# Design review: an antibody Fv against the mouse C10orf53 homolog

The starting design is an antibody Fv directed at the mouse UPF0728 protein C10orf53 homolog. All structures and binding effects described here come from prediction, not measurement.

Target sequence: MPAQAVVTLRYGPYSAVGLSVEHRTYRLQGLQAVLAKDGHQIILEQIEDWNLVELVVNEETVFQCDIQELEFGGDGKLDPLCEEARIAVLNAF

Starting design: VH: QVQLVQSGAEVKKPGASVKVSCKASGYTFTDDLMHWVRQAPGQGLEWMGYISPLLGRTKYNEKFKGKATMTSDTSASTAYMELSSLRSDDTAVYYCARRIEDYDRLIFYWGQGTTVTVSS VL: DIVMTQSPSTLSASVGDRVTITCKASQSIGSYLAWYQQKPGKAPKLLISDASSLQSGVPSRFSGSGSGTEFTLTISSLQPDDFATYFCQQFGSSRYTFGQGTKLEIK

This is the structural model for those sequences.
Amino acid sequence: MPAQAVVTLRYGPYSAVGLSVEHRTYRLQGLQAVLAKDGHQIILEQIEDWNLVELVVNEETVFQCDIQELEFGGDGKLDPLCEEARIAVLNAF
Amino acid sequence: QVQLVQSGAEVKKPGASVKVSCKASGYTFTDDLMHWVRQAPGQGLEWMGYISPLLGRTKYNEKFKGKATMTSDTSASTAYMELSSLRSDDTAVYYCARRIEDYDRLIFYWGQGTTVTVSS
Amino acid sequence: DIVMTQSPSTLSASVGDRVTITCKASQSIGSYLAWYQQKPGKAPKLLISDASSLQSGVPSRFSGSGSGTEFTLTISSLQPDDFATYFCQQFGSSRYTFGQGTKLEIK
């Protein structure tokens, strides 16, 4: 089974303290790590929808979440949401 | 000025249900997760779960799956938690809490609490 | 789940005393820990975030320290307003857990 897909990770901005809205990637580190470990190519795409995270495979959205549900940093091993996303990408083949 | 205002105290009989509300103001309701935490009399705090008002996604502490149902009404900036099949050990104060990220630090901002008393 | 264990469960002290409350995590949580004060009938009040960051409006006699698995809350000179229950909370995993609380009573 080829373990490799091209996954577009679309992410919106979010406010850390209610005063500034930025496209931050710190909360995406775990998600990127679990997808990279499976051998996927990851393309980051900034979108304007606040807090929204989407994974797109073959032009189909296969996973959505609020960026604030993702745990800070790390390799994503202990984040159940990262595992859910990983499985959603695998099921898109 | 951020405020979380919860509905008033409830007295219920075993087997009934109750729906607690948490009205948010002073921020955009879809910007932050809304958490629910309970505190039984004389006991510590227990995290029950959260709802994302943006997507309606929920996550429950396993202890409360089937007991608690979390919803929100974005047009009213209000989160709800319904407790079903009430028992006496559901007697507690129930708090909503807005989780705020201050850079990479997490902070709860709490509602005033709603006392639910279940007595036969 | 990450189990948070506080000690002591009850602490008797006098105005002016230095008191220390300890919170131990069952696995490392880095510095993702908060301390709360709670008085009867009131919601928890945040004192310390990120293990050691004092919240605005909280008196400087409160301080927090620690990282990894062991954390302390210290009140350097106890005041009458400080008699309350204190809780720690971890933010190291998305399934948040709290310490069981420490009741600080007047001696």
């Amino acid at each position: 089974m080829p373990a490799q897909a091209v996954v577009t990770l679309r992410y919106g901005p979010y406010s850390a303290v209610g005063l500034s809205v930025e496209h931050r990637t710190y909360r995406l580190q775990g998600l990127q790590a679990v997808l990279a470990k499976d051998g996927h190519q990851i393309i980051l795409e900034q979108i304007e929808d606040w807090n929204l995270v989407e994974l797109v495979v073959n032009e189909e959205t296969v996973f959505q979440c609020d960026i604030q549900e993702l745990e800070f940093g790390g390799d994503g091993k202990l984040d159940p949401l990262c595992e859910e996303a990983r499985i959603a990408v695998l099921n898109a083949f | 000025q951020v405020q979380l205002v919860q509905s008033g105290a409830e007295v219920k009989k075993p087997g009934a249900s109750v729906k607690v509300s948490c009205k948010a103001s002073g921020y955009t309701f879809t910007d932050d997760l809304m958490h629910w935490v309970r505190q039984a009399p004389g006991q510590g705090l227990e995290w029950m779960g959260y709802i994302s008002p943006l997507l309606g996604r929920t996550k429950y502490n396993e202890k409360f799956k089937g007991k608690a149902t979390m919803t929100s009404d974005t047009s009213a900036s209000t989160a709800y938690m319904e407790l079903s099949s009430l028992r006496s050990d559901d007697t507690a104060v129930y708090y909503c809490a807005r989780r705020i990220e201050d850079y990479d630090r997490l902070i709860f901002y709490w509602g005033q609490g709603t006392t639910v008393t279940v007595s036969s | 789940d990450i189990v948070m264990t506080q000690s002591p469960s009850t602490l008797s002290a006098s105005v002016g005393d230095r008191v220390t409350i300890t919170c131990k995590a069952s696995q490392s949580i880095g510095s993702y820990l908060a301390w709360y004060q709670q008085k009867p009938g009131k919601a928890p009040k945040l004192l310390i975030s990120d293990a050691s960051s004092l919240q605005s409006g909280v008196p400087s006699r409160f301080s927090g320290s620690g990282s990894g698995t062991e954390f302390t809350l210290t009140i350097s000179s106890l005041q009458p307003d400080d008699f309350a229950t204190y809780f720690c909370q971890q933010f190291g995993s998305s399934r948040y857990t709290f310490g069981q609380g420490t009741k600080l009573e007047i001696k």

Binder residues carry H: (heavy) or L: (light), and target residues have no prefix. Numbering is sequential along each chain.

The heavy chain dominates the interface. CDR-H1 and CDR-H2 lie against N51, L52 and the Q64–E69 stretch, with H:R57 reaching the acids E69 and E84. CDR-H3 meets the Y14–V17 loop, R27 and F72, while the light chain touches E71 and F72. Each variant is built on the parent sequence, the best design so far.

## CDR-H3 and the acidic patch at E69

H:R99W/H:Y103V/H:R105I replaces an arginine that hydrogen-bonds to the Q68 backbone near the like-charged R27, plus two residues that graze F72. Predicted binding is about the same, and the parent sequence stays. H:V103 rests on V17 and R24, while H:W99 loses the hydrogen bond, perhaps offsetting any relief from repulsion.

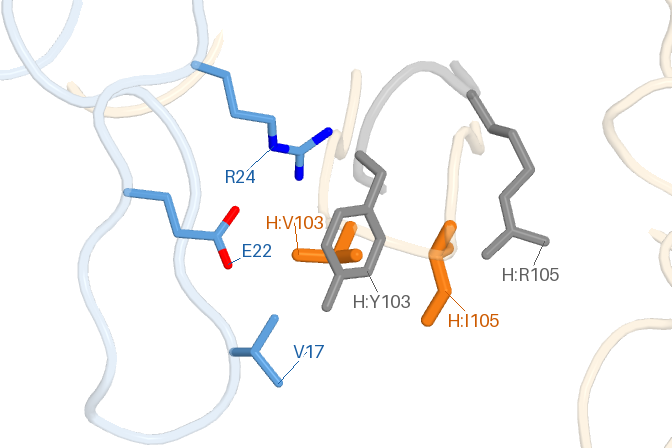
H:Y103V/H:R105I near V17, E22 and R24, with the old binder overlaid on the new pose (old side chains gray, new orange, target blue). Each close-up shows one of several predicted models, with close polar atoms joined by dashes; the text follows the consensus of the predictions, so the two can differ.

H:R57S/H:R99L/L:S94A changes the residues that bond to E69 and E84, the Q68 backbone, and E71, respectively. The variant is a poorer predicted binder and is dropped. H:S57 hydrogen-bonds to E69, but the salt bridges and the other two positions' bonds disappear. These polar losses probably share the blame.

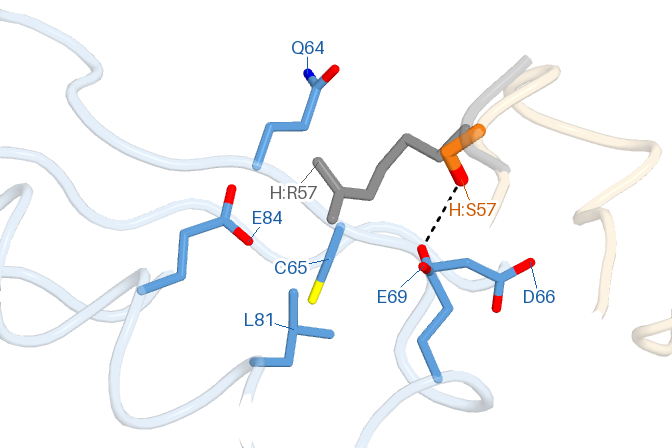
H:R57S beside C65, E69 and E84.

H:Y103F removes the hydroxyl from a ring that skims A16, V17 and F72. Predicted binding hardly moves, so tyrosine stays. The phenylalanine settles against L19 while L:Y32 leaves F72, possibly an even trade.

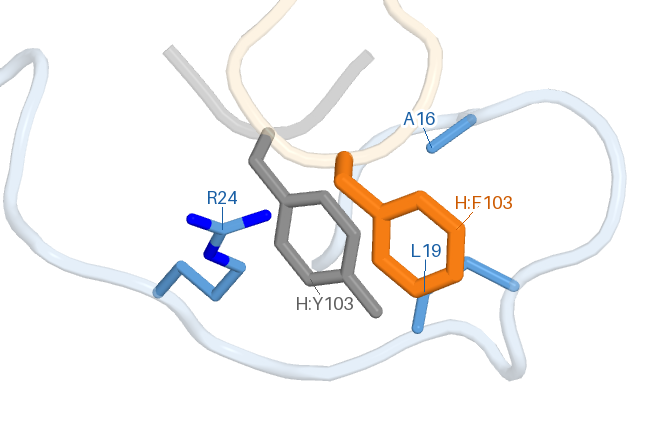
H:Y103F with A16, L19 and R24.

H:D32A/H:R57N/H:D104W/L:S94N alters two aspartates that brush Q68 and Y26, the arginine bridging E69 and E84, and the serine bonded to E71. Binding is predicted to be similar, and the swaps are not kept. H:N57 hydrogen-bonds to E69, and L:N94 bonds to the Q68 and E69 backbones, which may compensate for the missing salt bridges.

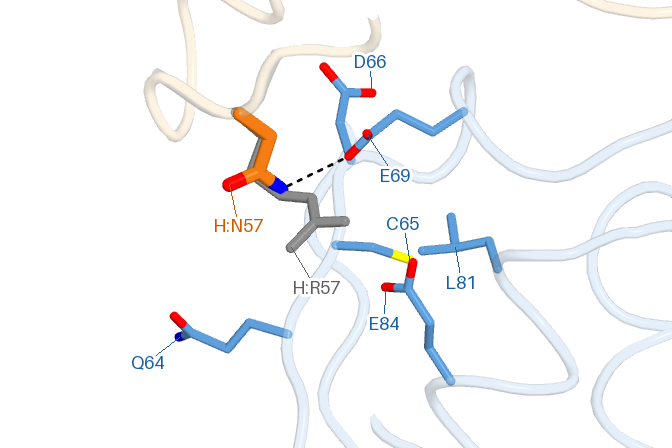
H:R57N near C65, E69 and E84.

## The L52 surface and the R27 neighborhood

H:L55I reshapes a leucine lying against L52, Q64 and C65. This swap is predicted to diminish binding and is discarded. Of those partners, isoleucine retains only C65. Branching closer to the backbone probably fits this surface less well, despite equal size and similar hydrophobicity.

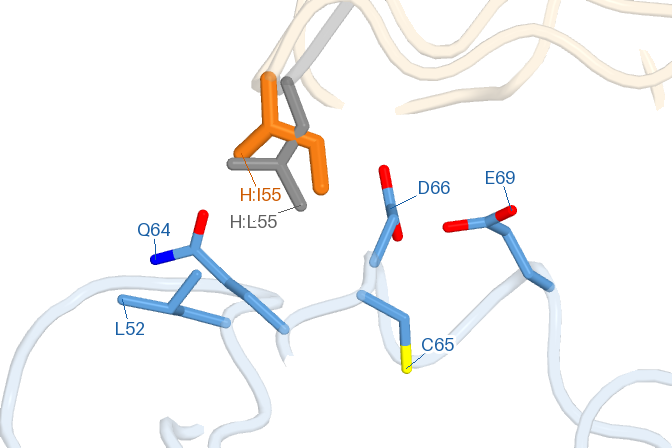
H:L55I beside L52, Q64 and C65.

H:E101F replaces a glutamate that pairs with R27, contacts Y14, A16 and F72, and shares a backbone hydrogen bond with V17. The variant is predicted to bind far more weakly, so glutamate stays. The binder can no longer be placed with confidence. A bulky, uncharged ring cannot form the R27 salt bridge, a likely cause.

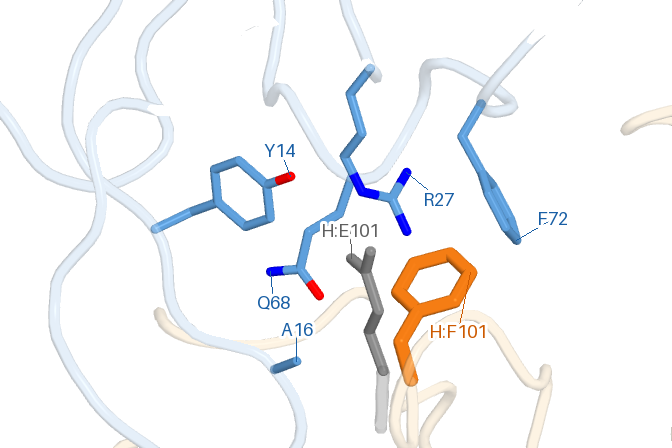
H:E101F among Y14, A16, R27 and F72.

## Around W50, D66 and Q68

H:L54K/H:R99Q/H:R105F changes the leucine on N51 and D66, the arginine near R27, and an arginine grazing F72. This variant is predicted to bind more tightly and becomes the parent sequence. H:K54 lies against W50 and hydrogen-bonds to its backbone. H:Q99 preserves the Q68 backbone bond without a positive charge beside R27, and H:F105 makes no lasting contact. Either of the first two swaps could explain the gain, but neither is tested alone.

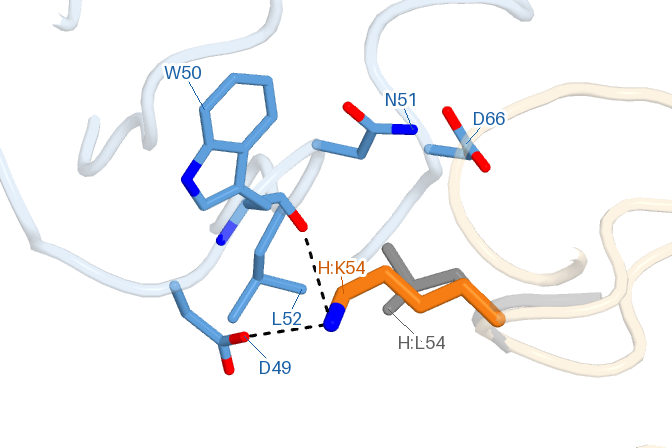
H:L54K with D49, W50, N51 and D66.

In H:D32L/H:L33T/H:K54N/L:G92H, the outgoing aspartate now bonds to Q68, the leucine covers D66, Q68 and E69, the lysine holds W50, and the glycine skims E71. The result is a far poorer predicted binder and is set aside. No reliable pose emerges. Disturbing several neighboring contacts together may be responsible.

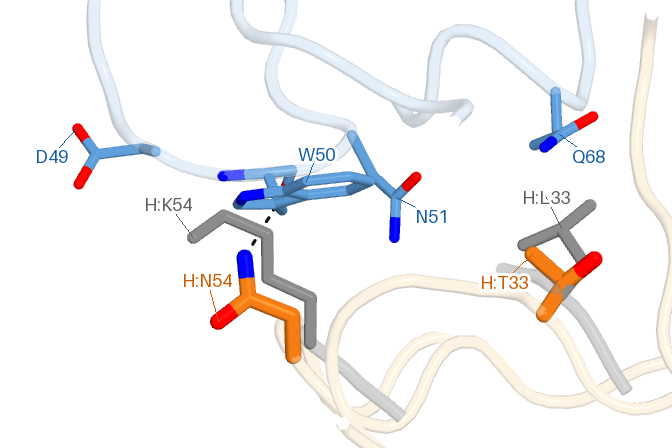
H:K54N/H:L33T with W50, N51 and Q68, the old binder overlaid on the new pose.

H:S52H/H:K54I/L:Y32D replaces the hydrogen-bonding partners of D66, W50 and Y26; the tyrosine also rests on F72. These swaps are predicted to diminish binding greatly and are not retained. The pose is uncertain, so crowding by histidine and lost hydrogen bonds are only possible explanations.

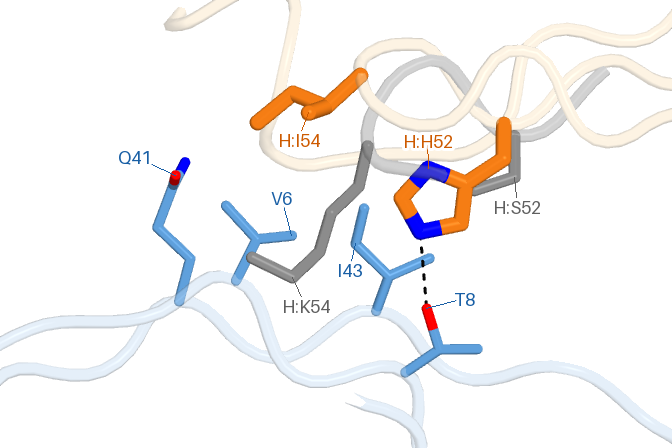
H:K54I/H:S52H with V6, T8, Q41 and I43, the old binder overlaid on the new pose.

## The R24 edge

H:Y103E puts an acid in place of a ring that now leans on R24. It is predicted to boost binding slightly and joins the parent sequence. H:E103 hydrogen-bonds to R24 through its own backbone, H:E101 gains bonds to Y14 and V17, and H:D104 meets Y26. A negative charge plausibly suits the vicinity of R24, something the earlier valine and phenylalanine cannot offer.

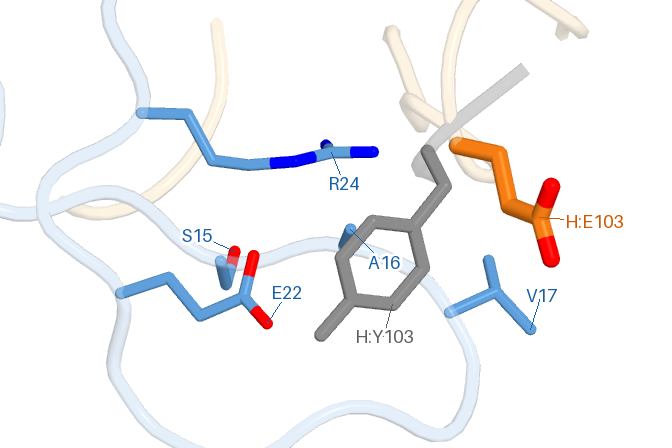
H:Y103E near V17, E22 and R24.

## From E69 to the light-chain contacts at F72

H:R57T/H:F108Y/L:F91Y exchanges the arginine spanning Q64, C65, E69 and E84, along with two phenylalanines lacking stable target contacts. The variant is predicted to bind much more weakly and is dropped. H:T57 makes only a hydrogen bond to E69, and L:Y91 reaches F72. Lost salt bridges may contribute, but the earlier asparagine variant tolerates that loss, so the tyrosines are also suspect.

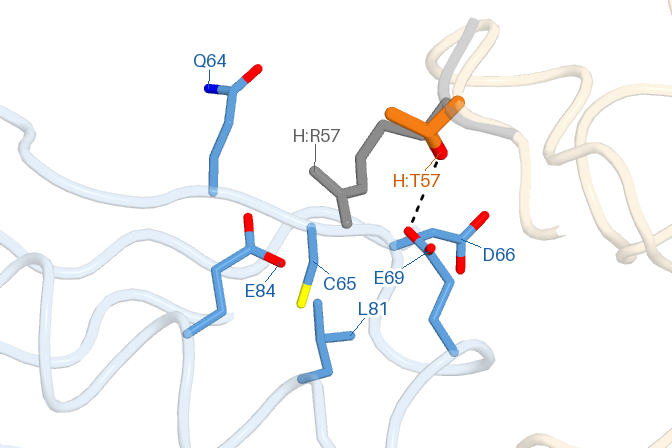
H:R57T beside Q64, C65, E69 and E84.

L:Y32E/L:F91Y/L:G92N/L:S94A changes the tyrosine on Y26 and F72, the noncontacting phenylalanine, the glycine near E71 and the serine bonded to E71. It is a poorer predicted binder, leaving the parent sequence unchanged. L:E32 keeps F72 but not the Y26 bond, L:A94 only brushes E69 and E71, and H:K59 replaces H:R57 at E84. The lost hydrogen bonds could play a part.

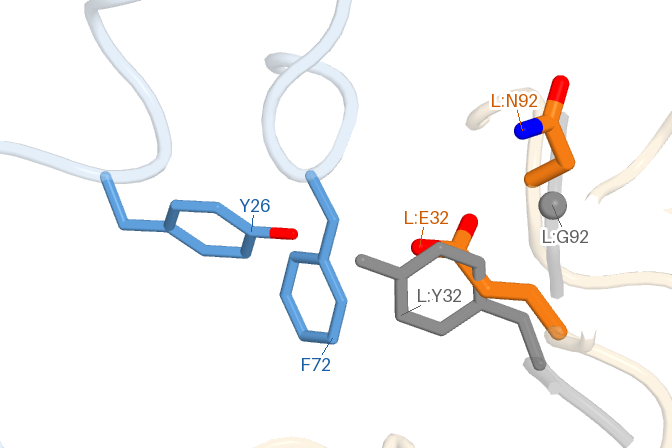
L:Y32E/L:G92N with Y26 and F72.

L:Y32E/L:F91Y/L:G92N repeats those swaps around F72 but leaves L:S94, the partner of E71, in place. This variant is predicted to bind far more weakly than the parent sequence and is discarded. L:E32 holds both Y26 and F72, and L:Y91 lies against F72. However, H:K54 loses a salt bridge to D49, and H:R57 leaves Q64 and C65. The light-chain contacts may come at the expense of CDR-H2 seating.

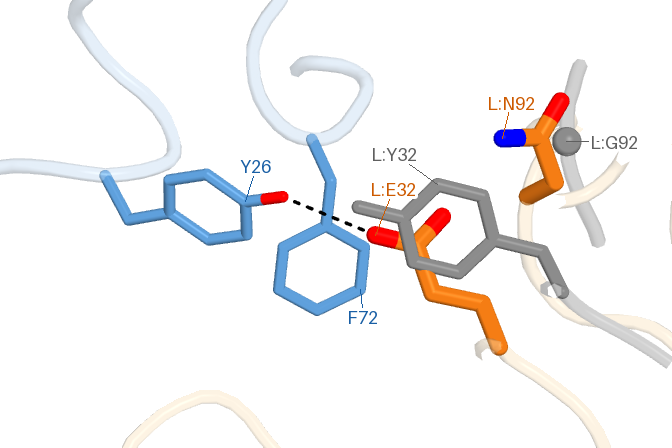
L:Y32E/L:G92N beside Y26 and F72.

H:D32S/L:Y32E/L:G92N/L:S94A changes the aspartate bonded to Q68 and the light-chain residues facing Y26, F72 and E71, keeping L:F91. It is a slightly better predicted binder and becomes the parent sequence. L:A94 retains a backbone bond to E71, while the other new residues touch the target only lightly. The contacts do not explain the gain. Comparison with the preceding variants suggests that L:F91Y is a liability, although H:D32S may also matter.

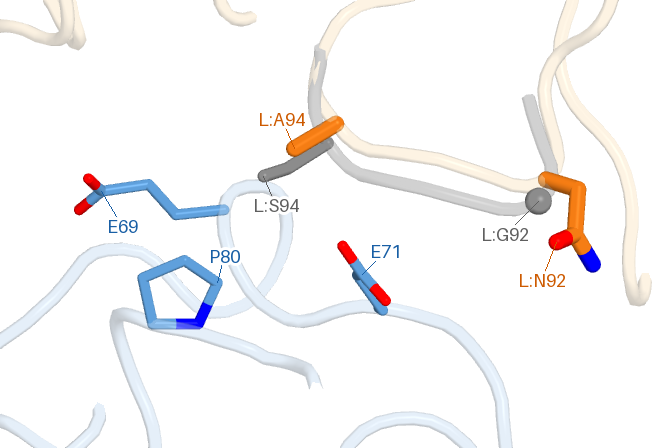
L:S94A/L:G92N near E69, E71 and P80.

## The interface as a whole

The best design carries H:D32S/H:L54K/H:R99Q/H:Y103E/H:R105F and L:Y32E/L:G92N/L:S94A. It is predicted to bind far more tightly than the starting design, with moderate confidence in the modelled interface.

Best design: VH: QVQLVQSGAEVKKPGASVKVSCKASGYTFTDSLMHWVRQAPGQGLEWMGYISPKLGRTKYNEKFKGKATMTSDTSASTAYMELSSLRSDDTAVYYCARQIEDEDFLIFYWGQGTTVTVSS VL: DIVMTQSPSTLSASVGDRVTITCKASQSIGSELAWYQQKPGKAPKLLISDASSLQSGVPSRFSGSGSGTEFTLTISSLQPDDFATYFCQQFNSARYTFGQGTKLEIK

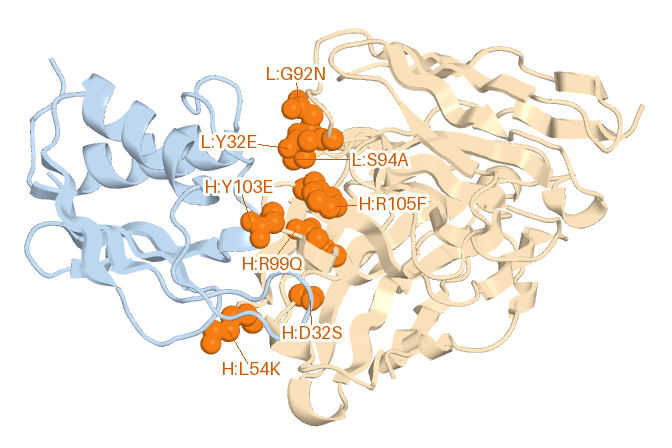
The whole final complex, with the target pale blue, the binder pale orange and side chains that differ from the start as orange spheres.

The predictions favor a binder that matches the target's local charges. Acids at H:101 and H:103 pair with R27 and R24 in the best design, while H:K54 pairs with D49 and H:R57 with E69 and E84. Single swaps give strong support for H:E101 and modest support for H:E103. Evidence for the basic residues, and for a neutral hydrogen-bond donor at H:99, comes only from combinations.

Leucine is favored over isoleucine at H:55. The best design also keeps hydrophobic H:L33 over D66, Q68 and E69, the hydroxyls of H:S52 and H:Y50 at D66 and E69, and H:L106 on F72. Light-chain side-chain contacts appear more dispensable.

The predictions argue against phenylalanine at H:101, shortening H:R57 without compensating hydrogen bonds, and replacing several contacts around W50, D66 and Q68 at once. L:F91Y also warrants caution: it is never tested alone, but every variant carrying it is a poorer predicted binder.